Target, an allene oxide cyclase barrel-like domain-containing protein from Streptomyces (the sequence may be one domain of it): MSGSLPASDRVLTIRRAESMAYQDDRDELALHEATTGEQIALFDLEEIAVDPDYDEFDDAYVLDSGHVLVTGKLKPQGRTPGICHWLFKAATLQPLGRLRYPVPVSEDVTPLGDGAWLTRHGGQLHHWALG
Starting binder, an antibody Fv with a heavy and a light variable domain: VH: EVQLQQSGAELVKPGASVKLSCTSSGFTDTDYFIQWVKQRPEEGLEWIGRIYFSRGVTKYDPKFQGKATITVDTSSNTAYLQLNSLTSEDTALYYCTRLSYDVLNFSIYWGQGTLVTVSA VL: DIQMTQSPASLSASVGETVTITCRASGNNSSWLSWFQQKQGKSPQLLVYSIDNLADGVPSRFSGSGSGTQYSLKINSLQPEDFGTYYCQHSYSGLSTFGGGTKLEIK

Here is the predicted structure of the unmutated complex.
């Protein structure tokens, strides 16, 4: 999955990359300069995986000029799939931490463009903001 | 008040096993890691491993594979470190830490440490 | 398998001075790096997480920086309470390694 930061010359992607040291594919969050293709920042999403052989990170959402939300799945526990949301700094792709919600969430996120976003689960919509 | 309370000091013989405990209180979240850290007298910190408390998924430093086993009892909010085949090299202060990646409440709390002394 | 080299191992400084402590990782990675302070007889306490984020309650005279394989903790205008031992902790794929520590003593 990939996307562009709003009003920006930069491209944000989640990509699969091979590592010779680990002999496997790795999910990476990457930021590139759009006009030159130069890589500005990179984060190895396996750093935040609880079980790197199972956990996967498929989607990234630009929330505003300063923040990116990454969603993923952890190994299911019983009948409930594990859903995780992680916040990153947009400029450097440094992780800020995992978002904890008082209600269930899915990977289905709708960014609103001003740093707010919607989540949904079970027919319910919830509105969130960073501050 | 949030706390990590560790079990009391242990005096044990070489070849024995010991099981240390770390109990969380005053926290409301269940989505966190417990890490165990060794500190020999007058030495630095040495990471042993971690457990994702709610799912029981562990990772260990390779040097502690086979030496250490980390487990949890979610009903009592307690994590355990079992050390096997004790030698004098295992004499150390053992800390548990609680790591929460909550973006609104990022935290690392440390227990008070448990001294394990291995003596013939 | 990541090795962390922390330098210097010991450092003498006066109150009011600015000091920098460094950690170097043996491998290139994008990593979660933290800094801790340990005073004699006490448990370590978090200063900085995720390279440059100050933990709650930590004075603004502390700052973290770095990228790739090299990371630094800077302490501006040392205070008497800043003396103790400092450790970095590097995390990669859920594994962690502490640096060897830096003992900061009053000159």
């Amino acid at each position: 999955m990939s996307g562009s930061l709003p009003a920006s010359d930069r491209v944000l992607t989640i990509r699969r990359a091979e590592s010779m040291a680990y002999q496997d594919d790795r999910d990476e969050l990457a930021l590139h300069e759009a006009t030159t293709g130069e890589q500005i920042a990179l984060f190895d999403l396996e750093e935040i995986a609880v079980d790197p052989d199972y956990d996967e990170f498929d989607d990234a959402y630009v929330l505003d000029s300063g923040h990116v939300l990454v969603t993923g799945k952890l190994k299911p526990q019983g009948r409930t799939p594990g859903i995780c949301h992680w916040l990153f700094k947009a400029a450097t792709l440094q992780p800020l931490g995992r978002l904890r919600y008082p209600v269930p969430v899915s990977e289905d996120v709708t960014p609103l463009g001003d740093g707010a976003w919607l989540t949904r689960h079970g027919g319910q919509l919830h509105h969130w903001a960073l501050g | 008040e949030v706390q990590l309370q560790q079990s009391g000091a242990e005096l044990v013989k070489p070849g024995a096993s010991v099981k240390l405990s770390c109990t969380s209180s005053g926290f409301t979240d269940t989505d966190y890691f417990i890490q165990w850290v060794k500190q020999r007298p007058e030495e630095g910190l040495e990471w042993i491993g971690r457990i994702y408390f709610s799912r029981g998924v562990t990772k260990y430093d390779p040097k502690f594979q086979g030496k250490a086993t980390i487990t949890v009892d979610t009903s009592s909010n307690t994590a355990y470190l079992q050390l096997n085949s004790l030698t004098s090299e295992d004499t150390a202060l053992y800390y548990c830490t609680r790591l929460s990646y909550d973006v609104l409440n990022f935290s690392i709390y440390w227990g008070q440490g448990t001294l394990v002394t291995v003596s013939a | 398998d990541i090795q962390m080299t922390q330098s210097p191992a010991s450092l003498s400084a006066s109150v009011g001075e600015t000091v920098t402590i460094t950690c170097r990782a043996s491998g290139n990675n994008s990593s979660w790096l933290s800094w801790f302070q340990q005073k004699q007889g006490k448990s370590p306490q978090l200063l900085v997480y995720s390279i440059d984020n100050l933990a709650d309650g930590v004075p603004s005279r502390f700052s973290g920086s770095g990228s790739g394989t090299q990371y630094s903790l800077k302490i501006n205008s040392l205070q008497p309470e800043d003396f103790g031992t400092y450790y970095c902790q590097h995390s990669y794929s859920g594994l962690s390694t502490f640096g060897g520590g830096t003992k900061l003593e009053i000159k």

"Heavy" and "light" always mark binder residues; the others belong to the target. Antibody numbering simply runs sequentially along each chain. Structures and effects alike are computed: each effect reflects how a structure prediction model rates the interface, and nothing here is measured.

The site mixes three kinds of chemistry. Asp44, Glu46 and Glu47 form an acidic stretch, with Asp51 close by. Lys89, Arg98 and Arg100 offer positive charge. Between them lie greasy surfaces: Phe43, Val50, Trp86, Leu87, Pro95 and Leu96. In the starting model, heavy Asp29, Asp31 and Asp102 pair with the arginines, heavy Val103 packs across Leu87 to Leu99, and the light chain covers Phe43, Glu47, Lys89 and Pro95.

Variant 1: heavy Tyr101 to Arg

Heavy Tyr101 sits in CDR-H3. Its ring packs on Trp86, while its backbone hydrogen-bonds with the backbone of Arg98. The change swaps an aromatic side chain for a long, positively charged one.

Predicted affinity is higher, and Arg101 joins the running best. The backbone pairing with Arg98 survives, but the packing on Trp86 is no longer seen. Elsewhere, light Trp32 gains a hydrogen bond to the backbone of Glu47, and light Tyr92 gains one to Asp44. A positive charge probably suits this acidic neighborhood.

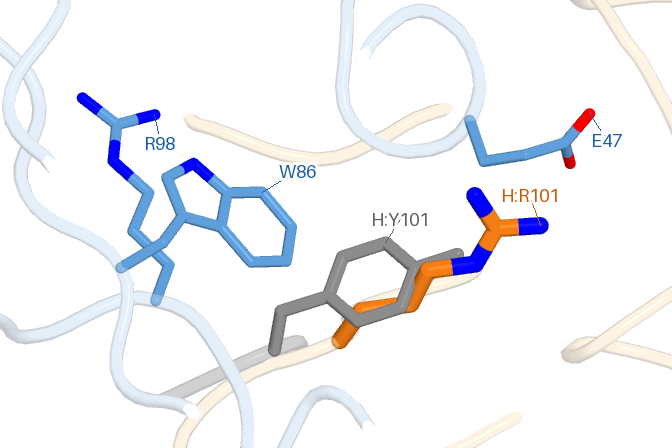
Heavy Tyr101 to Arg, with the old side chain in gray, the new one in orange and target residues Glu47, Trp86 and Arg98 in blue. These views use one predicted model apiece and draw its polar contacts as dashes; only those that persist from model to model count as bonds in the text.

Variant 2: heavy Tyr52 to Met, heavy Asp102 to Trp, light Ser93 to Asn

Three changes arrive together. Heavy Tyr52, in CDR-H2, packs on Val50 and hydrogen-bonds to Arg98. Heavy Asp102, in CDR-H3, forms a salt bridge with Arg100. Light Ser93, in CDR-L3, hydrogen-bonds to Glu46, and its backbone bonds to Glu47.

The trio is predicted to be strongly harmful, and the running best stands. The model cannot place this complex reliably, so there are no new contacts to interpret. Losing the negative charge opposite Arg100 may contribute, but the three effects cannot be separated.

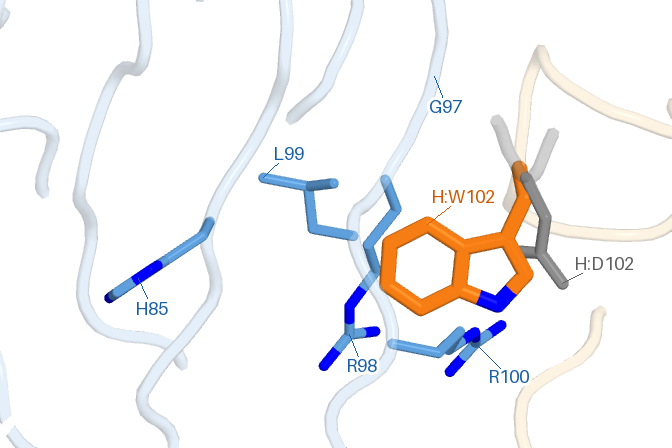
Heavy Asp102 to Trp, laid onto the earlier design's pose, near Gly97, Arg98, Leu99 and Arg100.

Variant 3: heavy Asp31 to Ile, heavy Arg55 to Lys

Heavy Asp31, in CDR-H1, makes a salt bridge with Arg100 and packs on Arg98. Heavy Arg55, in CDR-H2, packs on Leu74 and Gln77. One change removes a charge; the other keeps it on a different side chain.

Predicted affinity is far lower, so neither change is kept. Again the pose is too uncertain to read. Removing the acid that faces two arginines is a plausible cause, though the pair was not split.

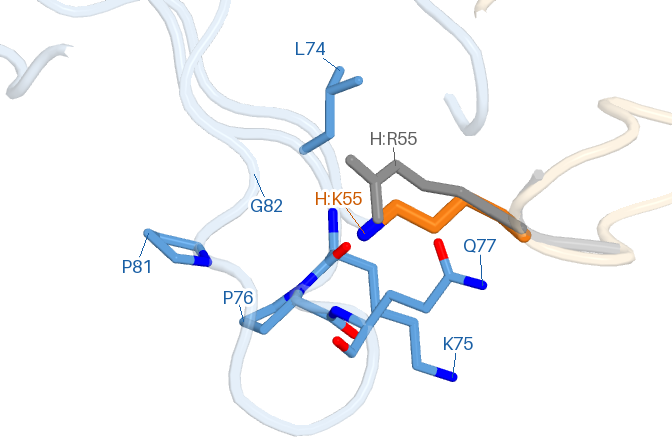
Heavy Arg55 to Lys, laid onto the earlier design's pose, near Leu74, Pro76 and Gln77.

Variant 4: heavy Arg55 to Tyr

Here heavy Arg55, still packed on Leu74 and Gln77, changes alone, trading its charge for an aromatic ring.

The change is predicted to be harmless, with no real gain, and the running best keeps Arg55. Tyr55 packs on Pro76 instead, a reasonable partner for an aromatic ring. Heavy Arg101 now hydrogen-bonds to the backbones of Glu47 and Ile48, while the salt bridge between heavy Asp29 and Arg100 disappears from the model.

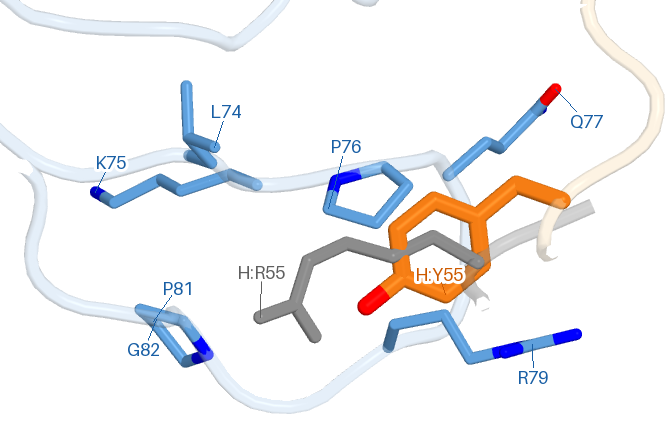
Heavy Arg55 to Tyr, near Leu74, Pro76 and Gln77.

Variant 5: heavy Asp29 to Ile

Heavy Asp29 lies in CDR-H1, and its one listed contact in the running best is a salt bridge with Arg100. Isoleucine is greasy and uncharged.

This change is predicted to be very harmful and is dropped. No trustworthy pose emerges. Isoleucine cannot pair with an arginine, which probably matters, yet variant 4 lost the same salt bridge at no predicted cost, so that contact may not be the whole story.

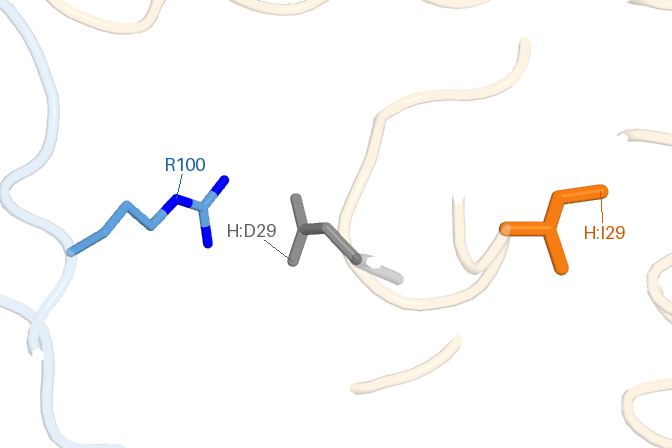
Heavy Asp29 to Ile, laid onto the earlier design's pose, near Arg100.

Variant 6: heavy Asp29 to Lys

The same residue, with the same salt bridge to Arg100, now has its charge reversed.

Predicted affinity is again far lower, and Asp29 stays. The binding pose is once more unresolved. Lysine would set positive against positive near Arg100, a likely source of trouble.

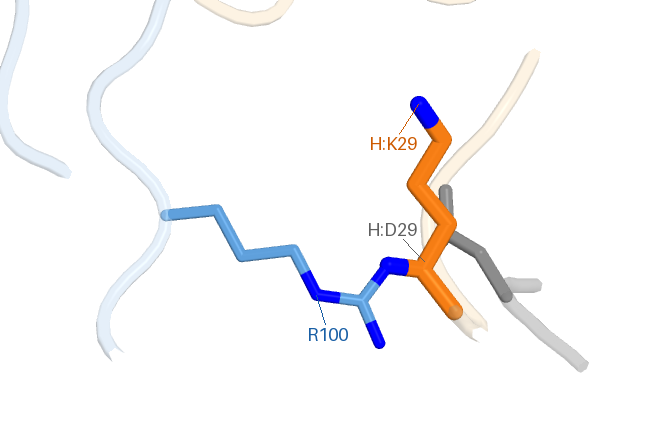
Heavy Asp29 to Lys, near Arg100.

Variant 7: heavy Ser54 to Trp, light Tyr92 to Lys, light Ser93 to Lys

Heavy Ser54, in CDR-H2, reaches Gln77 through its backbone. Light Tyr92, in CDR-L3, hydrogen-bonds to Asp44 and packs on Asp44 and Glu47. Its neighbor light Ser93 bonds to Glu46 by its side chain and to Glu47 by its backbone.

Predicted affinity is lower, and the running best is unchanged. Trp54 moves onto Arg79, and Lys92 keeps only slight contact with Glu47. Lys93 gains salt bridges with Asp44 and Glu46 but also comes near the like-charged Arg26. Attractive new charge pairs evidently do not rescue the set; which change does the damage is unknown.

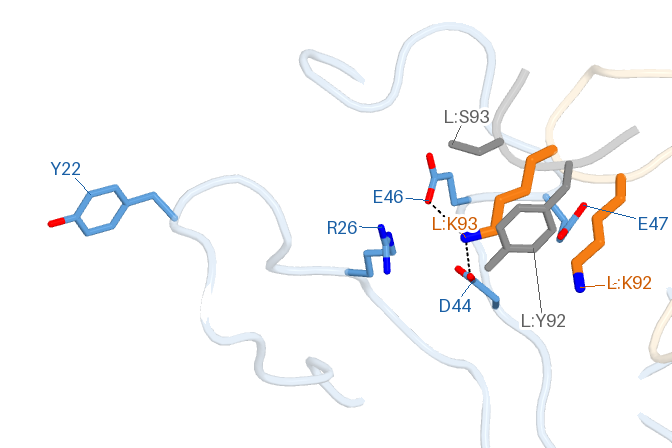
Light Tyr92 to Lys and light Ser93 to Lys, near Arg26, Asp44, Glu46 and Glu47.

Variant 8: heavy Arg55 to Tyr, light Trp32 to Ile

Heavy Arg55 to Tyr returns, now with a change in CDR-L1. Light Trp32 packs on Glu47, Ile48, Trp86 and Pro95 and hydrogen-bonds to the backbone of Glu47. Isoleucine is smaller and cannot make that bond.

The pair is predicted to be helpful, and both changes enter the running best. Tyr55 packs on Pro76 as before; Ile32 packs on Phe43, Glu47 and Pro95. Since Tyr55 alone made no difference, the gain seems to need Ile32, by itself or in combination. A compact greasy side chain may simply fit better here.

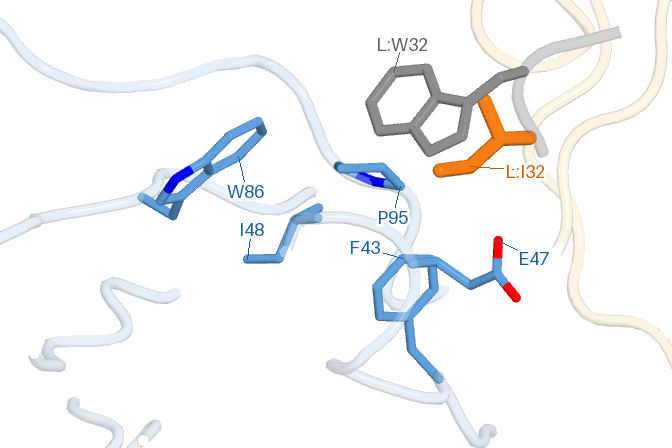
Light Trp32 to Ile, near Phe43, Glu47, Ile48, Trp86 and Pro95.

Variant 9: heavy Val57 to Glu

Heavy Val57, in CDR-H2, packs on Asp51, Pro76 and Gln77. The change puts an acid in place of a small greasy side chain.

It is predicted to be harmful, so Val57 remains. Glu57 loses that packing and sits close to Asp51. Two like charges in proximity are the probable problem.

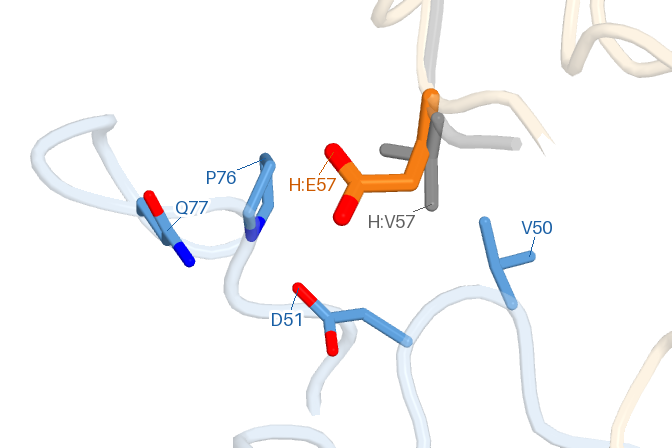
Heavy Val57 to Glu, near Val50, Asp51, Pro76 and Gln77.

Variant 10: heavy Phe106 to Trp

Heavy Phe106, late in CDR-H3, has only marginal contact with Leu96. Tryptophan keeps the aromatic character and adds size.

Predicted affinity is higher, and Trp106 is carried forward. The new ring packs on Trp86, Leu96 and Gly97, and heavy Arg101 regains a hydrogen bond to the backbone of Glu47. The larger aromatic surface likely covers more of this greasy patch.

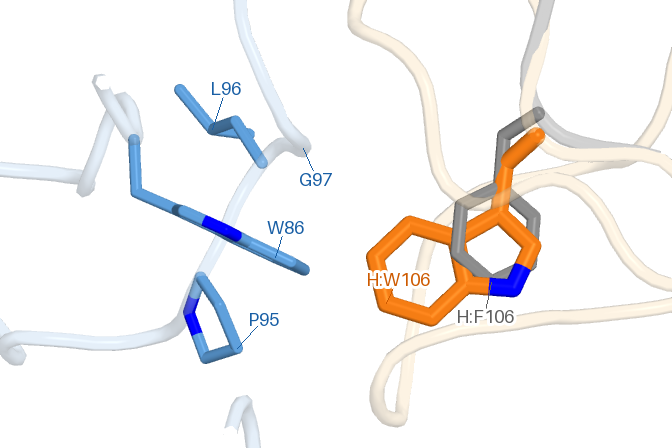
Heavy Phe106 to Trp, near Trp86, Pro95, Leu96 and Gly97.

Variant 11: heavy Tyr52 to Arg, light Ser30 to Asp, light Ile32 to Asn

Heavy Tyr52 packs on Val50. In CDR-L1, light Ser30 lightly contacts Phe43 and Glu47, while light Ile32 packs on Phe43, Glu47 and Pro95. All three changes bring in charge or polarity.

Together they are predicted to be severely harmful, and none is kept. The model settles on no dependable pose. Polar groups facing Val50, Phe43 and Pro95 are a reasonable suspicion, but no single change can be blamed.

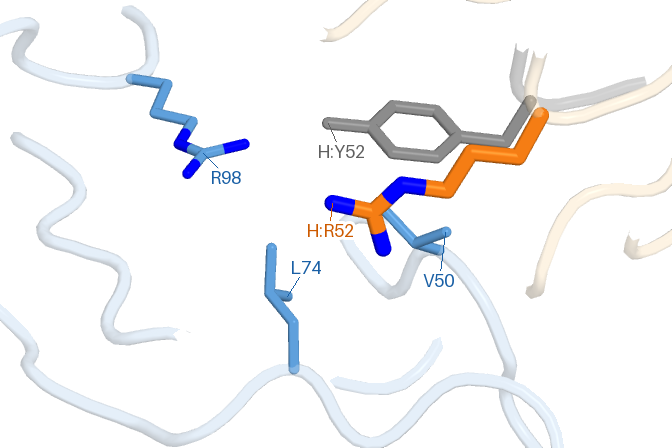
Heavy Tyr52 to Arg, laid onto the earlier design's pose, near Val50, Leu74 and Arg98.

Variant 12: light Ser91 to Val

Light Ser91, in CDR-L3, has only a faint contact with Glu47.

The change is predicted to be harmless but brings no gain, so Ser91 stays. Val91 touches Glu47 just as faintly, which fits the flat result.

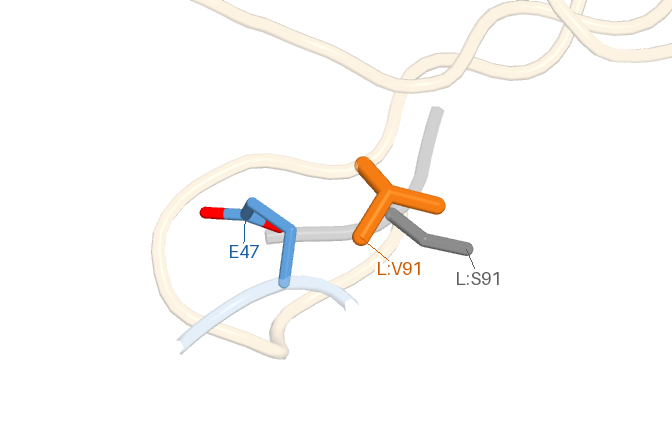
Light Ser91 to Val, near Glu47.

Variant 13: heavy Ile108 to Thr

Heavy Ile108, at the end of CDR-H3, has no steady contact with the target.

Predicted affinity is essentially unchanged, and Ile108 is retained. Thr108 makes no steady contact either, so little effect at the interface would be expected.

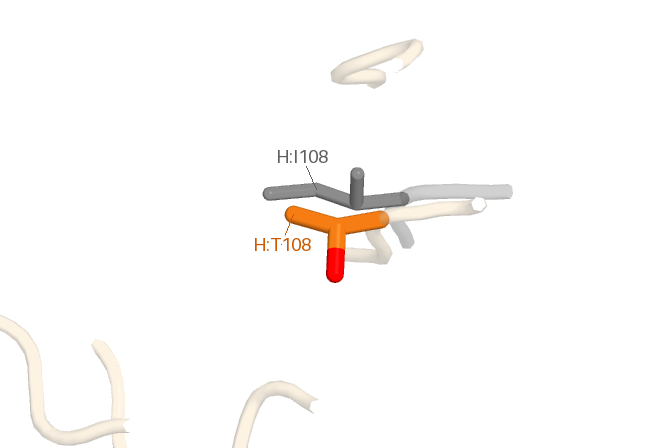
Heavy Ile108 to Thr, with no target residue close enough to be drawn.

Variant 14: heavy Phe33 to Ile, heavy Ser100 to Asn, heavy Leu104 to Gly

Heavy Phe33, in CDR-H1, packs on Val50. Heavy Ser100 and Leu104, both in CDR-H3, make no steady target contact.

The trio is predicted to be helpful, and all three changes join the running best. None of the new residues holds a steady contact. Instead, heavy Tyr52 packs on Ala49 and hydrogen-bonds to its backbone, and heavy Val57 packs on Val50. The contacts do not show which change is responsible, or why.

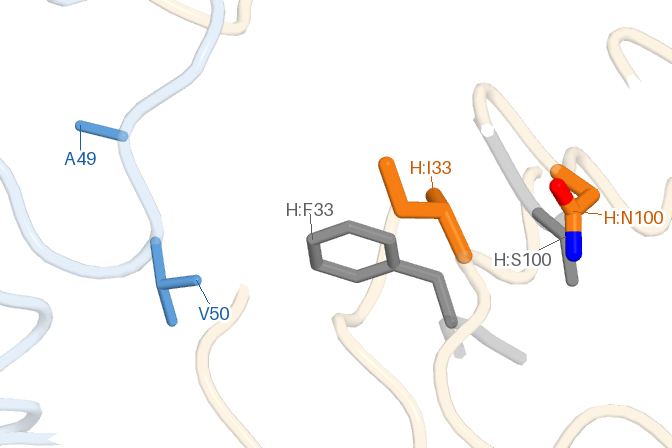
Heavy Phe33 to Ile and heavy Ser100 to Asn, near Ala49 and Val50.

Variant 15: heavy Arg101 to Tyr

This restores the starting residue in the improved background. Heavy Arg101 now hydrogen-bonds to the backbone of Glu47, packs on Trp86 and pairs backbone to backbone with Arg98.

Predicted affinity is lower, and Arg101 stays. Tyr101 keeps the Trp86 packing and the Arg98 pairing but not the bond to Glu47. That loss, along with the positive charge, probably explains the drop and agrees with variant 1.

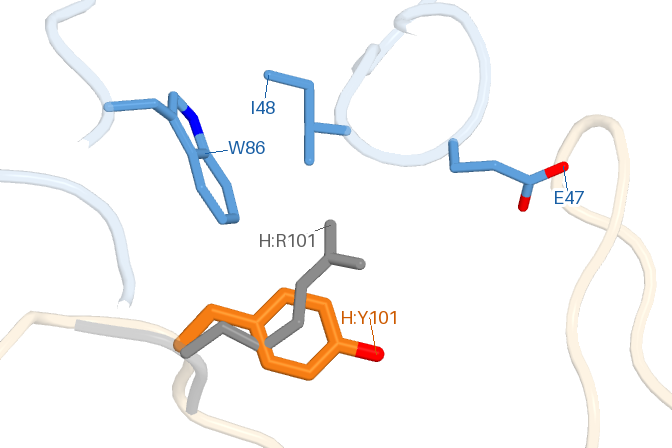
Heavy Arg101 to Tyr, near Glu47, Ile48 and Trp86.

Variant 16: heavy Arg50 to His

Heavy Arg50, in CDR-H2, has no steady target contact in the running best.

The change is predicted to be neutral, and Arg50 remains. His50 finds no steady contact either, in keeping with that result.

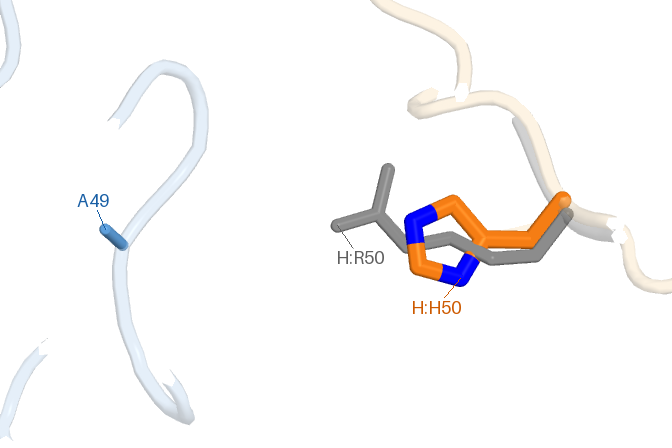
Heavy Arg50 to His, near Ala49.

The overall best

The running best after variant 14 is the final design, with predicted affinity far higher than the start. It carries heavy Ile33, Tyr55, Asn100, Arg101, Gly104 and Trp106, plus light Ile32.

Final binder: VH: EVQLQQSGAELVKPGASVKLSCTSSGFTDTDYIIQWVKQRPEEGLEWIGRIYFSYGVTKYDPKFQGKATITVDTSSNTAYLQLNSLTSEDTALYYCTRLNRDVGNWSIYWGQGTLVTVSA VL: DIQMTQSPASLSASVGETVTITCRASGNNSSILSWFQQKQGKSPQLLVYSIDNLADGVPSRFSGSGSGTQYSLKINSLQPEDFGTYYCQHSYSGLSTFGGGTKLEIK

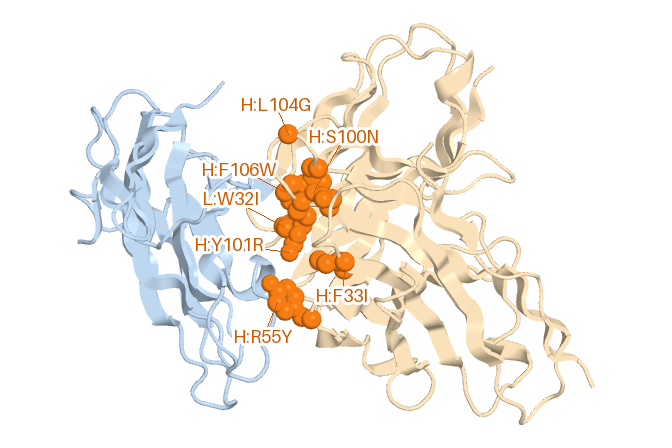
The whole final complex, with the target in pale blue, the binder in pale orange and the side chains that differ from the start as orange spheres.

What this target wants from a binder

The predictions favor a heavy chain that matches charge on both sides of the site. Arginine at heavy 101 is the best-supported choice, preferred over tyrosine in two backgrounds. Heavy Asp29 should stay acidic, since both replacements fare very badly. Heavy Asp31 and Asp102 pair with Arg98 and Arg100 in the final model and look worth keeping, although each was changed only in company.

Greasy patches call for matching surfaces. Tryptophan at heavy 106 covers Pro95, Leu96 and Gly97. Heavy 57 suits a small greasy residue, and an acid there, close to Asp51, is best avoided. Light 32 appears to prefer isoleucine to tryptophan, though that comparison included Tyr55. Heavy Tyr52 is prudent to keep, with the caveat that its replacements were never tested alone.

Heavy 55 accepts arginine or tyrosine about equally, while heavy 50, heavy 108 and light 91 tolerate the single changes tried, leaving them free to serve other needs. Light Ser93 contacts the acidic stretch and is best left alone until its changes are tested singly.